# Binding an exposed strand on an anti-sigma factor antagonist

The edge of a β-sheet offers backbone hydrogen bonds, but water can satisfy those too. How does a binder displace that water while accommodating the mixture of greasy and charged side chains nearby? That is the problem posed by this site on an anti-sigma factor antagonist from a Leptospiraceae bacterium.

Target sequence: MNQNIIPYFLDNDHGILRSNSSNVELMALVEEQESGLKIRFHGSLGLENHRELRRVLEDVLARTSRNQILVDLSRVTSISSSGFGALVDFRHRLQGSQRSLRLCNLSADCRQVLHLLNLNTIFDIC

Starting minibinder, 65 residues: MNLKEAIKIFIEEIGDPKTIEKIKLVEDEDGLIFYIKKNGKYRFAYIFLDEEFKKEFKKAFKKLL

This is the structural model for those sequences.
Amino acid sequence: MNQNIIPYFLDNDHGILRSNSSNVELMALVEEQESGLKIRFHGSLGLENHRELRRVLEDVLARTSRNQILVDLSRVTSISSSGFGALVDFRHRLQGSQRSLRLCNLSADCRQVLHLLNLNTIFDIC
Amino acid sequence: MNLKEAIKIFIEEIGDPKTIEKIKLVEDEDGLIFYIKKNGKYRFAYIFLDEEFKKEFKKAFKKLL
Repeated sequence: MNQNIIPYFLDNDHGILRSNSSNVELMALVEEQESGLKIRFHGSLGLENHRELRRVLEDVLARTSRNQILVDLSRVTSISSSGFGALVDFRHRLQGSQRSLRLCNLSADCRQVLHLLNLNTIFDIC
Repeated sequence: MNLKEAIKIFIEEIGDPKTIEKIKLVEDEDGLIFYIKKNGKYRFAYIFLDEEFKKEFKKAFKKLL
């Protein structure tokens, strides 16, 4: 067990504990599953990281032939119109190759934004 | 998110290092991409951060191995 590594990060963090600014624009995990491909984002999806978000989505389009893509939003605190715009474009690109997209685990706040943007009829939500 | 949060999330996402079969780091202009084989499955972790913080993240990653 590597418990000594974890305490080192917490107790001997040169500069990390001193930084309160956002240092990481976006994190994403992409994982193959039996049913398709899953993308889990962490943080927020908006104008501040729209290029990074689109970079992940472009890489997925290029890397996989899986026909079912699931975007797991359980760790996403907010999605702006630019974030949803990127997801709409991604859905369109997938449809062009007969692949599907599901958005899962939207928070209540993110679901409200989805409805305000009239996107609730476009996305397959789980 | 700040760097400490990102390192913690990364550790949680990769899980027990003993179950990692292969891991490769690729650095590009936007950030770090980890290619990870675990339990027979491939996964990719993207961490987008400024150049000055890449060194600190890579240092933390090397200590995990």

None of these binders has been made or assayed; the structures and outcomes alike are computed.

The binder's third strand pairs with the target strand running from E25 to E32. Its N-terminus lies against the target loop from S22 to V24, and an acidic binder loop faces a target helix. Below, target residues are always called such, and all others are the binder's. Each variant is built on and compared with the current lead, initially the starting design.

## The paired strand and its flanks

Binder F44, on the third strand, pairs its backbone with target V30 and rests against it, while K8 in the first helix has no lasting contact. What follows from K to E at position 8 and F to R at position 44?

Prediction: Predicted affinity rises, and both replacements are kept. R44 preserves the contacts with target V30 and lies against target R63 despite their like charges, while D30 gains a salt bridge to target R51. Neither replacement can be credited alone.

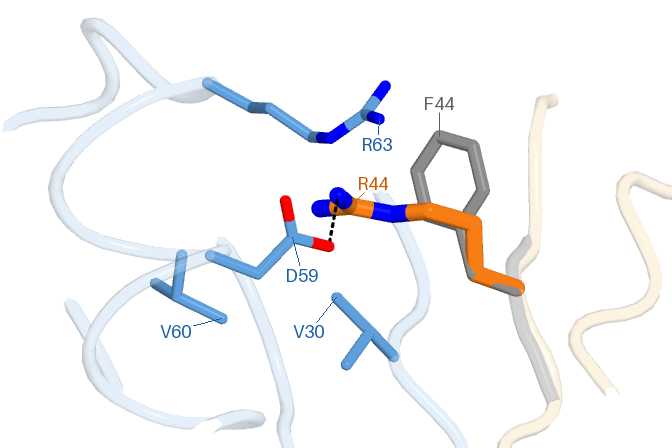
F to R at position 44, with the old side chain gray, the new one orange, and target V30, D59, V60 and R63 blue. Throughout, dashed lines are the polar contacts of just the one model drawn; the description keeps to bonds found in a majority of the models.

Y46 touches target A28, V30, V56 and D59, hydrogen bonding to the last, and F48 lies against target L26, E52, R55 and V56. What about Y to L at position 46 with F to Y at position 48?

Prediction: There is a large fall in predicted affinity. Y48 keeps the same partners, but L46 loses the bond to target D59 and the packing against target A28. Backbone pairing survives, which suggests that side-chain fit matters here.

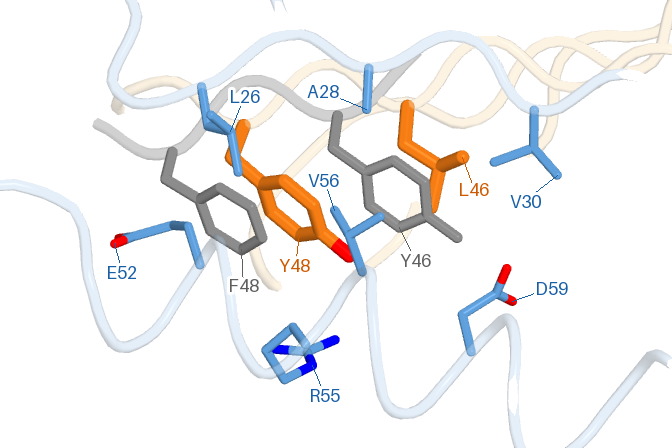
Y to L at position 46 and F to Y at position 48, near target L26, A28, V30, R55, V56 and D59.

R43 forms a salt bridge with target E31. What does R to I at position 43 do?

Prediction: Predicted affinity increases, and I43 joins the current lead. It still touches target E31 without the salt bridge, and A45 now meets target L29. A β-branched side chain favors strand geometry, which may outweigh an exposed charge pair.

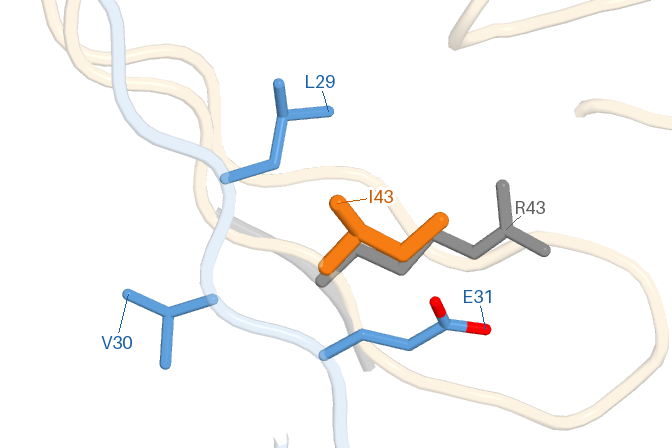
R to I at position 43, beside target L29, V30 and E31.

Y42 pairs with and leans on target E32; R44 pairs with target V30, close to target R63. How do Y to K at position 42 and R to L at position 44 fare?

Prediction: Predicted affinity is about unchanged, so the current lead stands. The binder shifts, but both backbone pairings persist. Removing the like-charge pair brings no evident benefit in this combination.

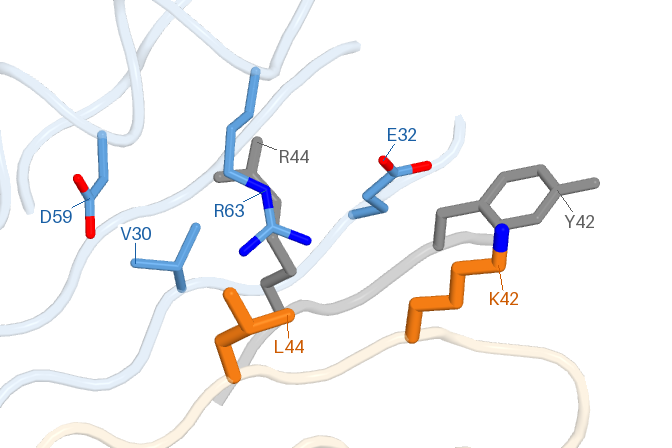
Y to K at position 42 and R to L at position 44, with target V30, E32, D59 and R63.

Y46 spans the target's strand and helix, and L49, just past the binder's strand, touches target V24. What comes of Y to M at position 46 and L to R at position 49?

Prediction: Predicted affinity falls steeply. M46 gives up packing with target A28 and V30 and the bond to target D59, and R49 leaves target V24. The binder moves and loses hydrogen bonds at its N-terminus. Either replacement could be responsible.

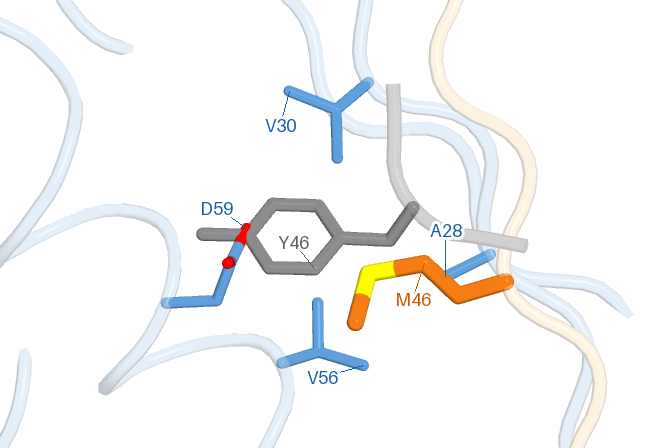
Y to M at position 46, among target A28, V30, V56 and D59.

M1 bonds through its backbone to the target loop and nestles against target V24 and H42, while Y42 pairs with target E32. What happens with M to F at position 1 and Y to I at position 42?

Prediction: Predicted affinity decreases. F1 adds contacts with target M27 and G43, but I42 loses its backbone pairing, and D30 its salt bridge to target R55. A loosened strand end or an awkward ring might explain the cost.

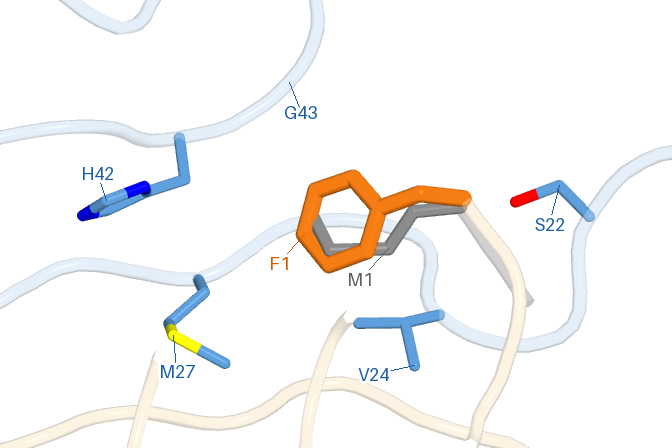
M to F at position 1, near target S22, V24, M27, H42 and G43.

E12, in the first helix, has a salt bridge to target R75, and Y42 rests on target E32. Do E to D at position 12 and Y to K at position 42 matter?

Prediction: Predicted affinity holds about level, and neither is adopted. The shorter D12 hardly reaches target R75, while K42 keeps the tyrosine's contacts. That salt bridge appears dispensable.

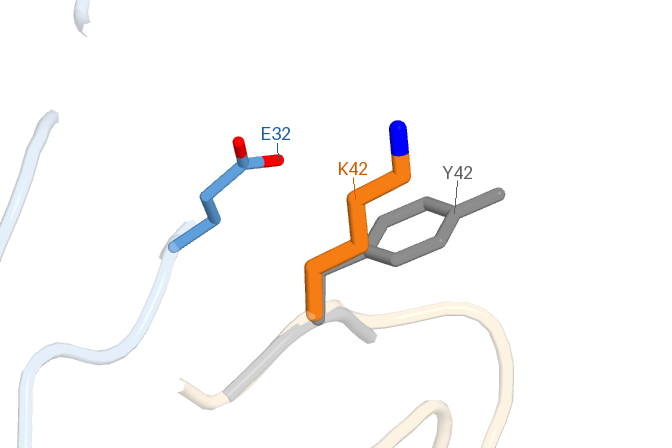
Y to K at position 42, beside target E32.

In mid-strand, A45 touches target L29 and I47 touches target M27. What would you expect from A to Y at position 45 and I to K at position 47?

Prediction: A sharp decrease in predicted affinity follows. Y45 reaches both target residues, but K47 only grazes target M27, and the binder repositions. A charge beside this greasy patch, the ring's bulk, or both may be unwelcome.

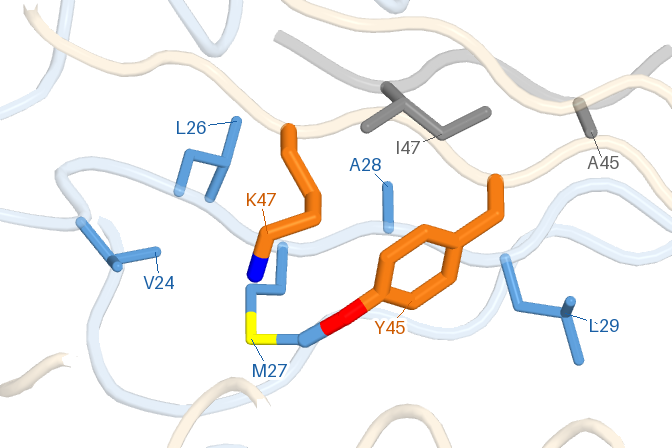
A to Y at position 45 and I to K at position 47, facing target V24, L26, M27, A28 and L29.

A6, in the first helix, sits against target V24, and Y42 still meets target E32. What of A to G at position 6 with Y to K at position 42?

Prediction: Predicted affinity rises, making this variant the current lead. K42 retains its contacts. G6 scarcely touches the target, yet M1 and F10 now reach target M27, and I43 reaches target L29. Since K42 appears in two neutral variants, removing the methyl group may be what lets neighbors settle closer, though no variant isolates it.

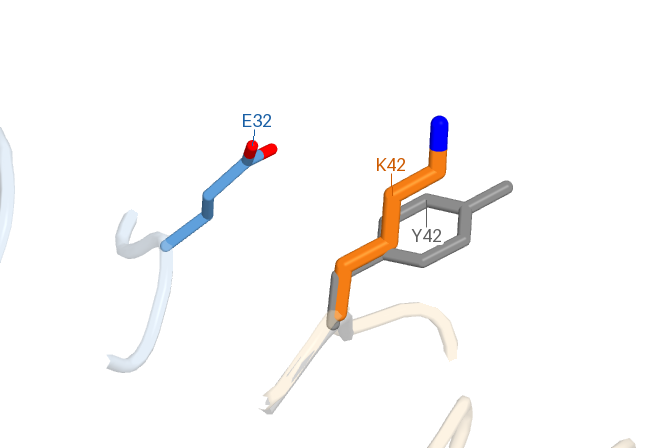
Y to K at position 42 near target E32, with the old binder overlaid on the new pose.

## The helices and the charged rim

L3 lies against target N23 and bonds to it through the backbone; K63, in the second helix, has no regular partner. How does the binder take L to M at position 3 and K to E at position 63?

Prediction: Predicted affinity falls a long way. M3 keeps the hydrogen bond but loses the packing. Leucine's branched shape may fit better, although the charge reversal could also contribute.

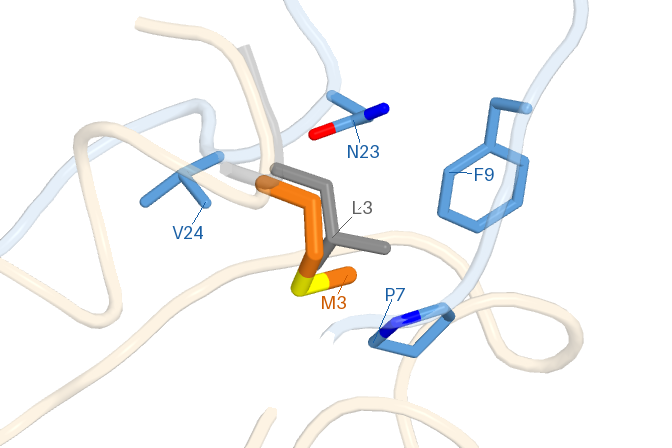
L to M at position 3 near target P7, F9, N23 and V24, with the old binder overlaid on the new pose.

D28 forms a salt bridge with target R55, and R44 lies against target R63. What results from D to S at position 28 and R to E at position 44?

Prediction: Predicted affinity decreases. E44 gains a salt bridge to target R63, but S28 cannot keep the one to target R55, and D30 loses its own to target R51. The acidic loop's charge pairs may be worth more than the new one.

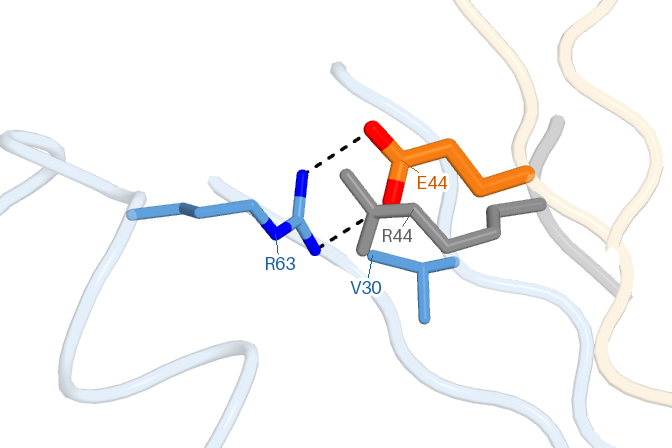
R to E at position 44, beside target V30 and R63.

I33, on the second strand, only brushes target R55, while K42 pairs with target E32. What do I to V at position 33 and K to R at position 42 bring?

Prediction: Little changes in predicted affinity, and the current lead stays. V33 remains peripheral. R42 adds a salt bridge to target E32, perhaps too exposed to water to count for much.

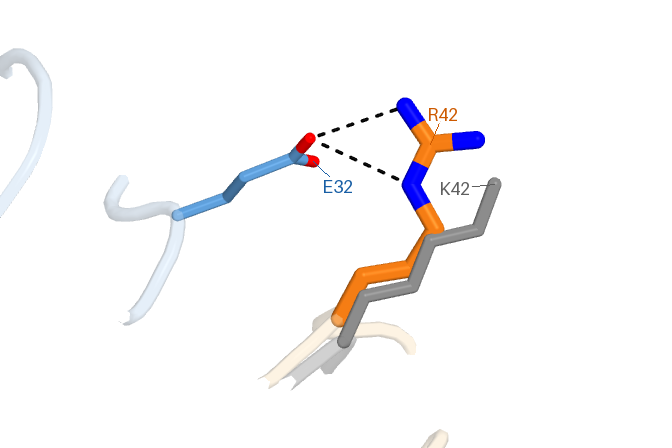
K to R at position 42, next to target E32.

K41 skims target E31 and E32, and I43 rests on target L29 and E31. How about K to R at position 41 with I to S at position 43?

Prediction: This pair brings a fall in predicted affinity. R41 stays marginal, S43 and A45 both lose target L29, and F10 loses target M27. Serine probably lacks the nonpolar bulk and strand preference that isoleucine supplies.

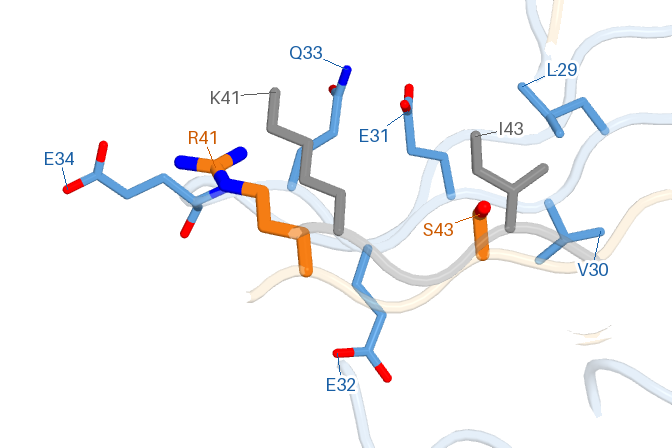
K to R at position 41 and I to S at position 43, along target L29 through E34.

Neither D16, in a loop, nor K63 holds a steady contact with the target. What is the effect of D to I at position 16 and K to L at position 63?

Prediction: Predicted affinity decreases greatly. Neither new residue engages the target, while M1 loses target M27 and I43 loses target L29. Contacts at the replaced positions do not explain this.

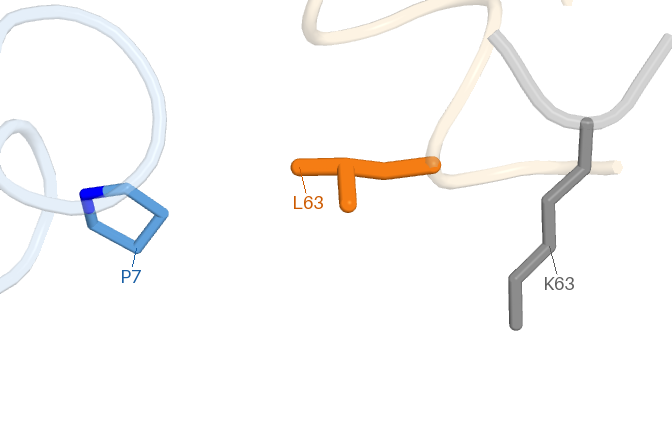
K to L at position 63 near target P7, with the old binder overlaid on the new pose.

I11 and L64, one in each helix, also lack steady target partners. What happens with I to K at position 11 and L to E at position 64?

Prediction: Predicted affinity stays much the same, and the variant is set aside. Both new residues remain off the interface, where these charges seem tolerated.

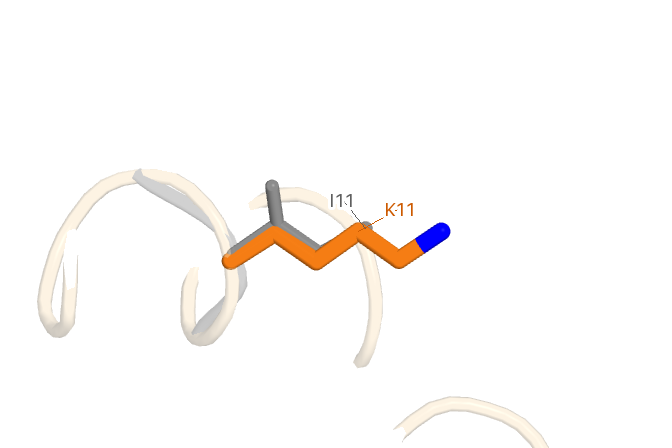
I to K at position 11, with the old binder overlaid on the new pose and no target residue close enough to draw.

## The N-terminus and the loops

Recall that L3 both touches and hydrogen bonds to target N23. What does L to N at position 3 do alone?

Prediction: Predicted affinity falls sharply. N3 loses both interactions, the binder shifts, and M1 loses its bond to target S22. Leucine's packing likely holds the N-terminal backbone where it can bond.

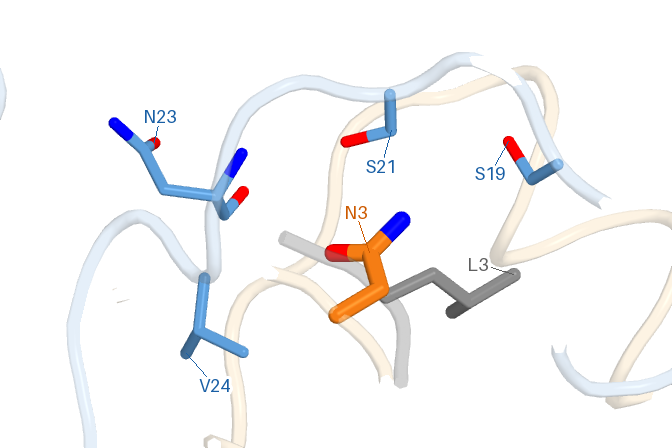
L to N at position 3, near target S19, S21, N23 and V24.

In the current lead, E12 only grazes target R75, and D16 has no lasting contact. Where do E to D at position 12 and D to F at position 16 take us?

Prediction: The decrease in predicted affinity is large. Neither new residue holds the target, and D30 loses its salt bridge to target R51. D12 is tolerated in an earlier variant, so suspicion falls on position 16, where aspartate may support the binder's own loop.

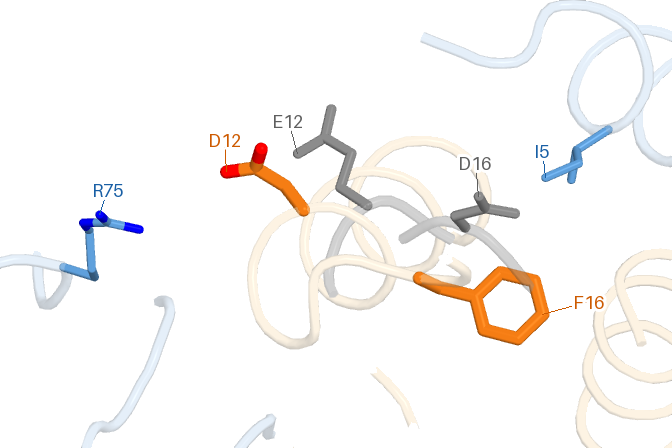
E to D at position 12 and D to F at position 16, with target I5 and R75.

M1 now fits against target V24, M27 and H42. What follows from M to Y at position 1?

Prediction: Predicted affinity falls heavily. Y1 keeps methionine's contacts and adds target G43, so the contacts offer no explanation. Together with the phenylalanine variant, this hints that a flexible chain suits the spot better than a ring.

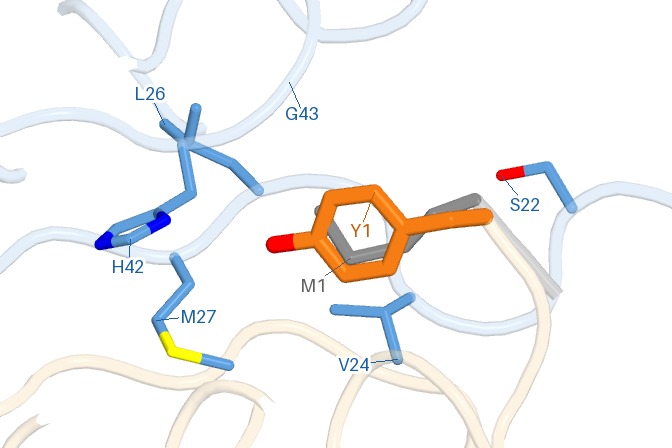
M to Y at position 1, among target S22, V24, L26, M27, H42 and G43.

L3 holds target N23, and R44 pairs with target V30 while touching target R63. What about L to Q at position 3 and R to M at position 44?

Prediction: Predicted affinity decreases steeply. M44 keeps the pairing and touches target V30 and R63, whereas Q3 leaves target N23 for target I16. The other variants at position 3 make the loss of leucine the likelier cause.

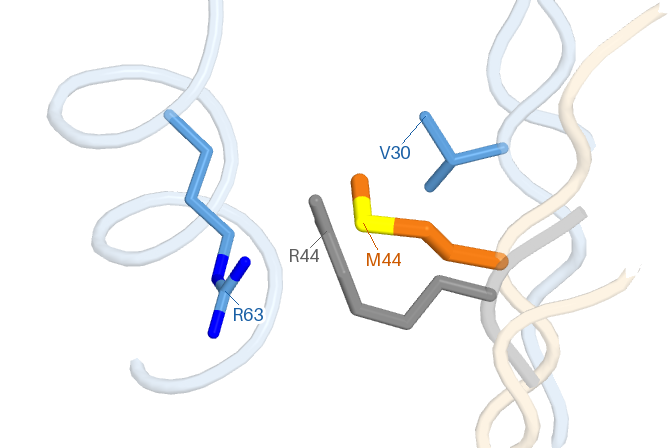
R to M at position 44, beside target V30 and R63.

## The whole interface

The best design carries G6, E8, K42, I43 and R44, and its predicted affinity is far above that of the start, with a confidently modelled interface.

Final sequence: MNLKEGIEIFIEEIGDPKTIEKIKLVEDEDGLIFYIKKNGKKIRAYIFLDEEFKKEFKKAFKKLL

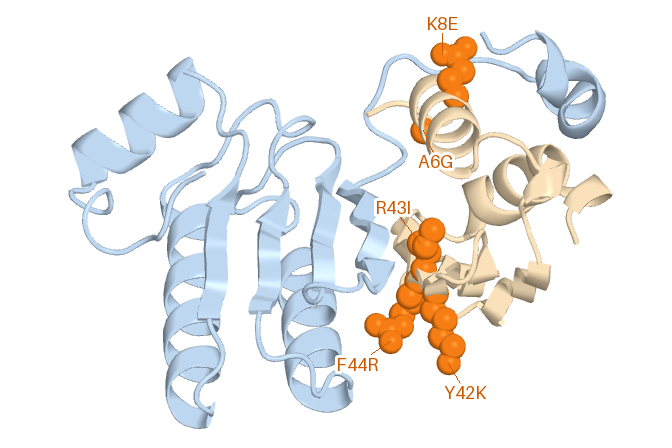
The final complex, with the target pale blue, the binder pale orange, and side chains that differ from the start as orange spheres.

So what does this target want? The predictions favor a paired strand from binder position 42 to 48, with Y46 and F48 reaching toward the target helix. Alongside, they favor nonpolar I43, A45, I47 and L49 over target L29, M27 and V24. At the N-terminus they favor flexible M1 and branched L3, possibly helped by a small residue at position 6. Acidic D28 and D30 complement target R51 and R55. Positions 42 and 44 allow some variety, provided the backbone stays paired.

The predictions argue against rings at position 1 and polar residues at position 3. Less certainly, because those replacements come in pairs, they disfavor losing the tyrosine at 46, positive charges at 47 or 49, and hydrophobic residues at 16. On this surface they reward well-fitted nonpolar packing more reliably than an added salt bridge.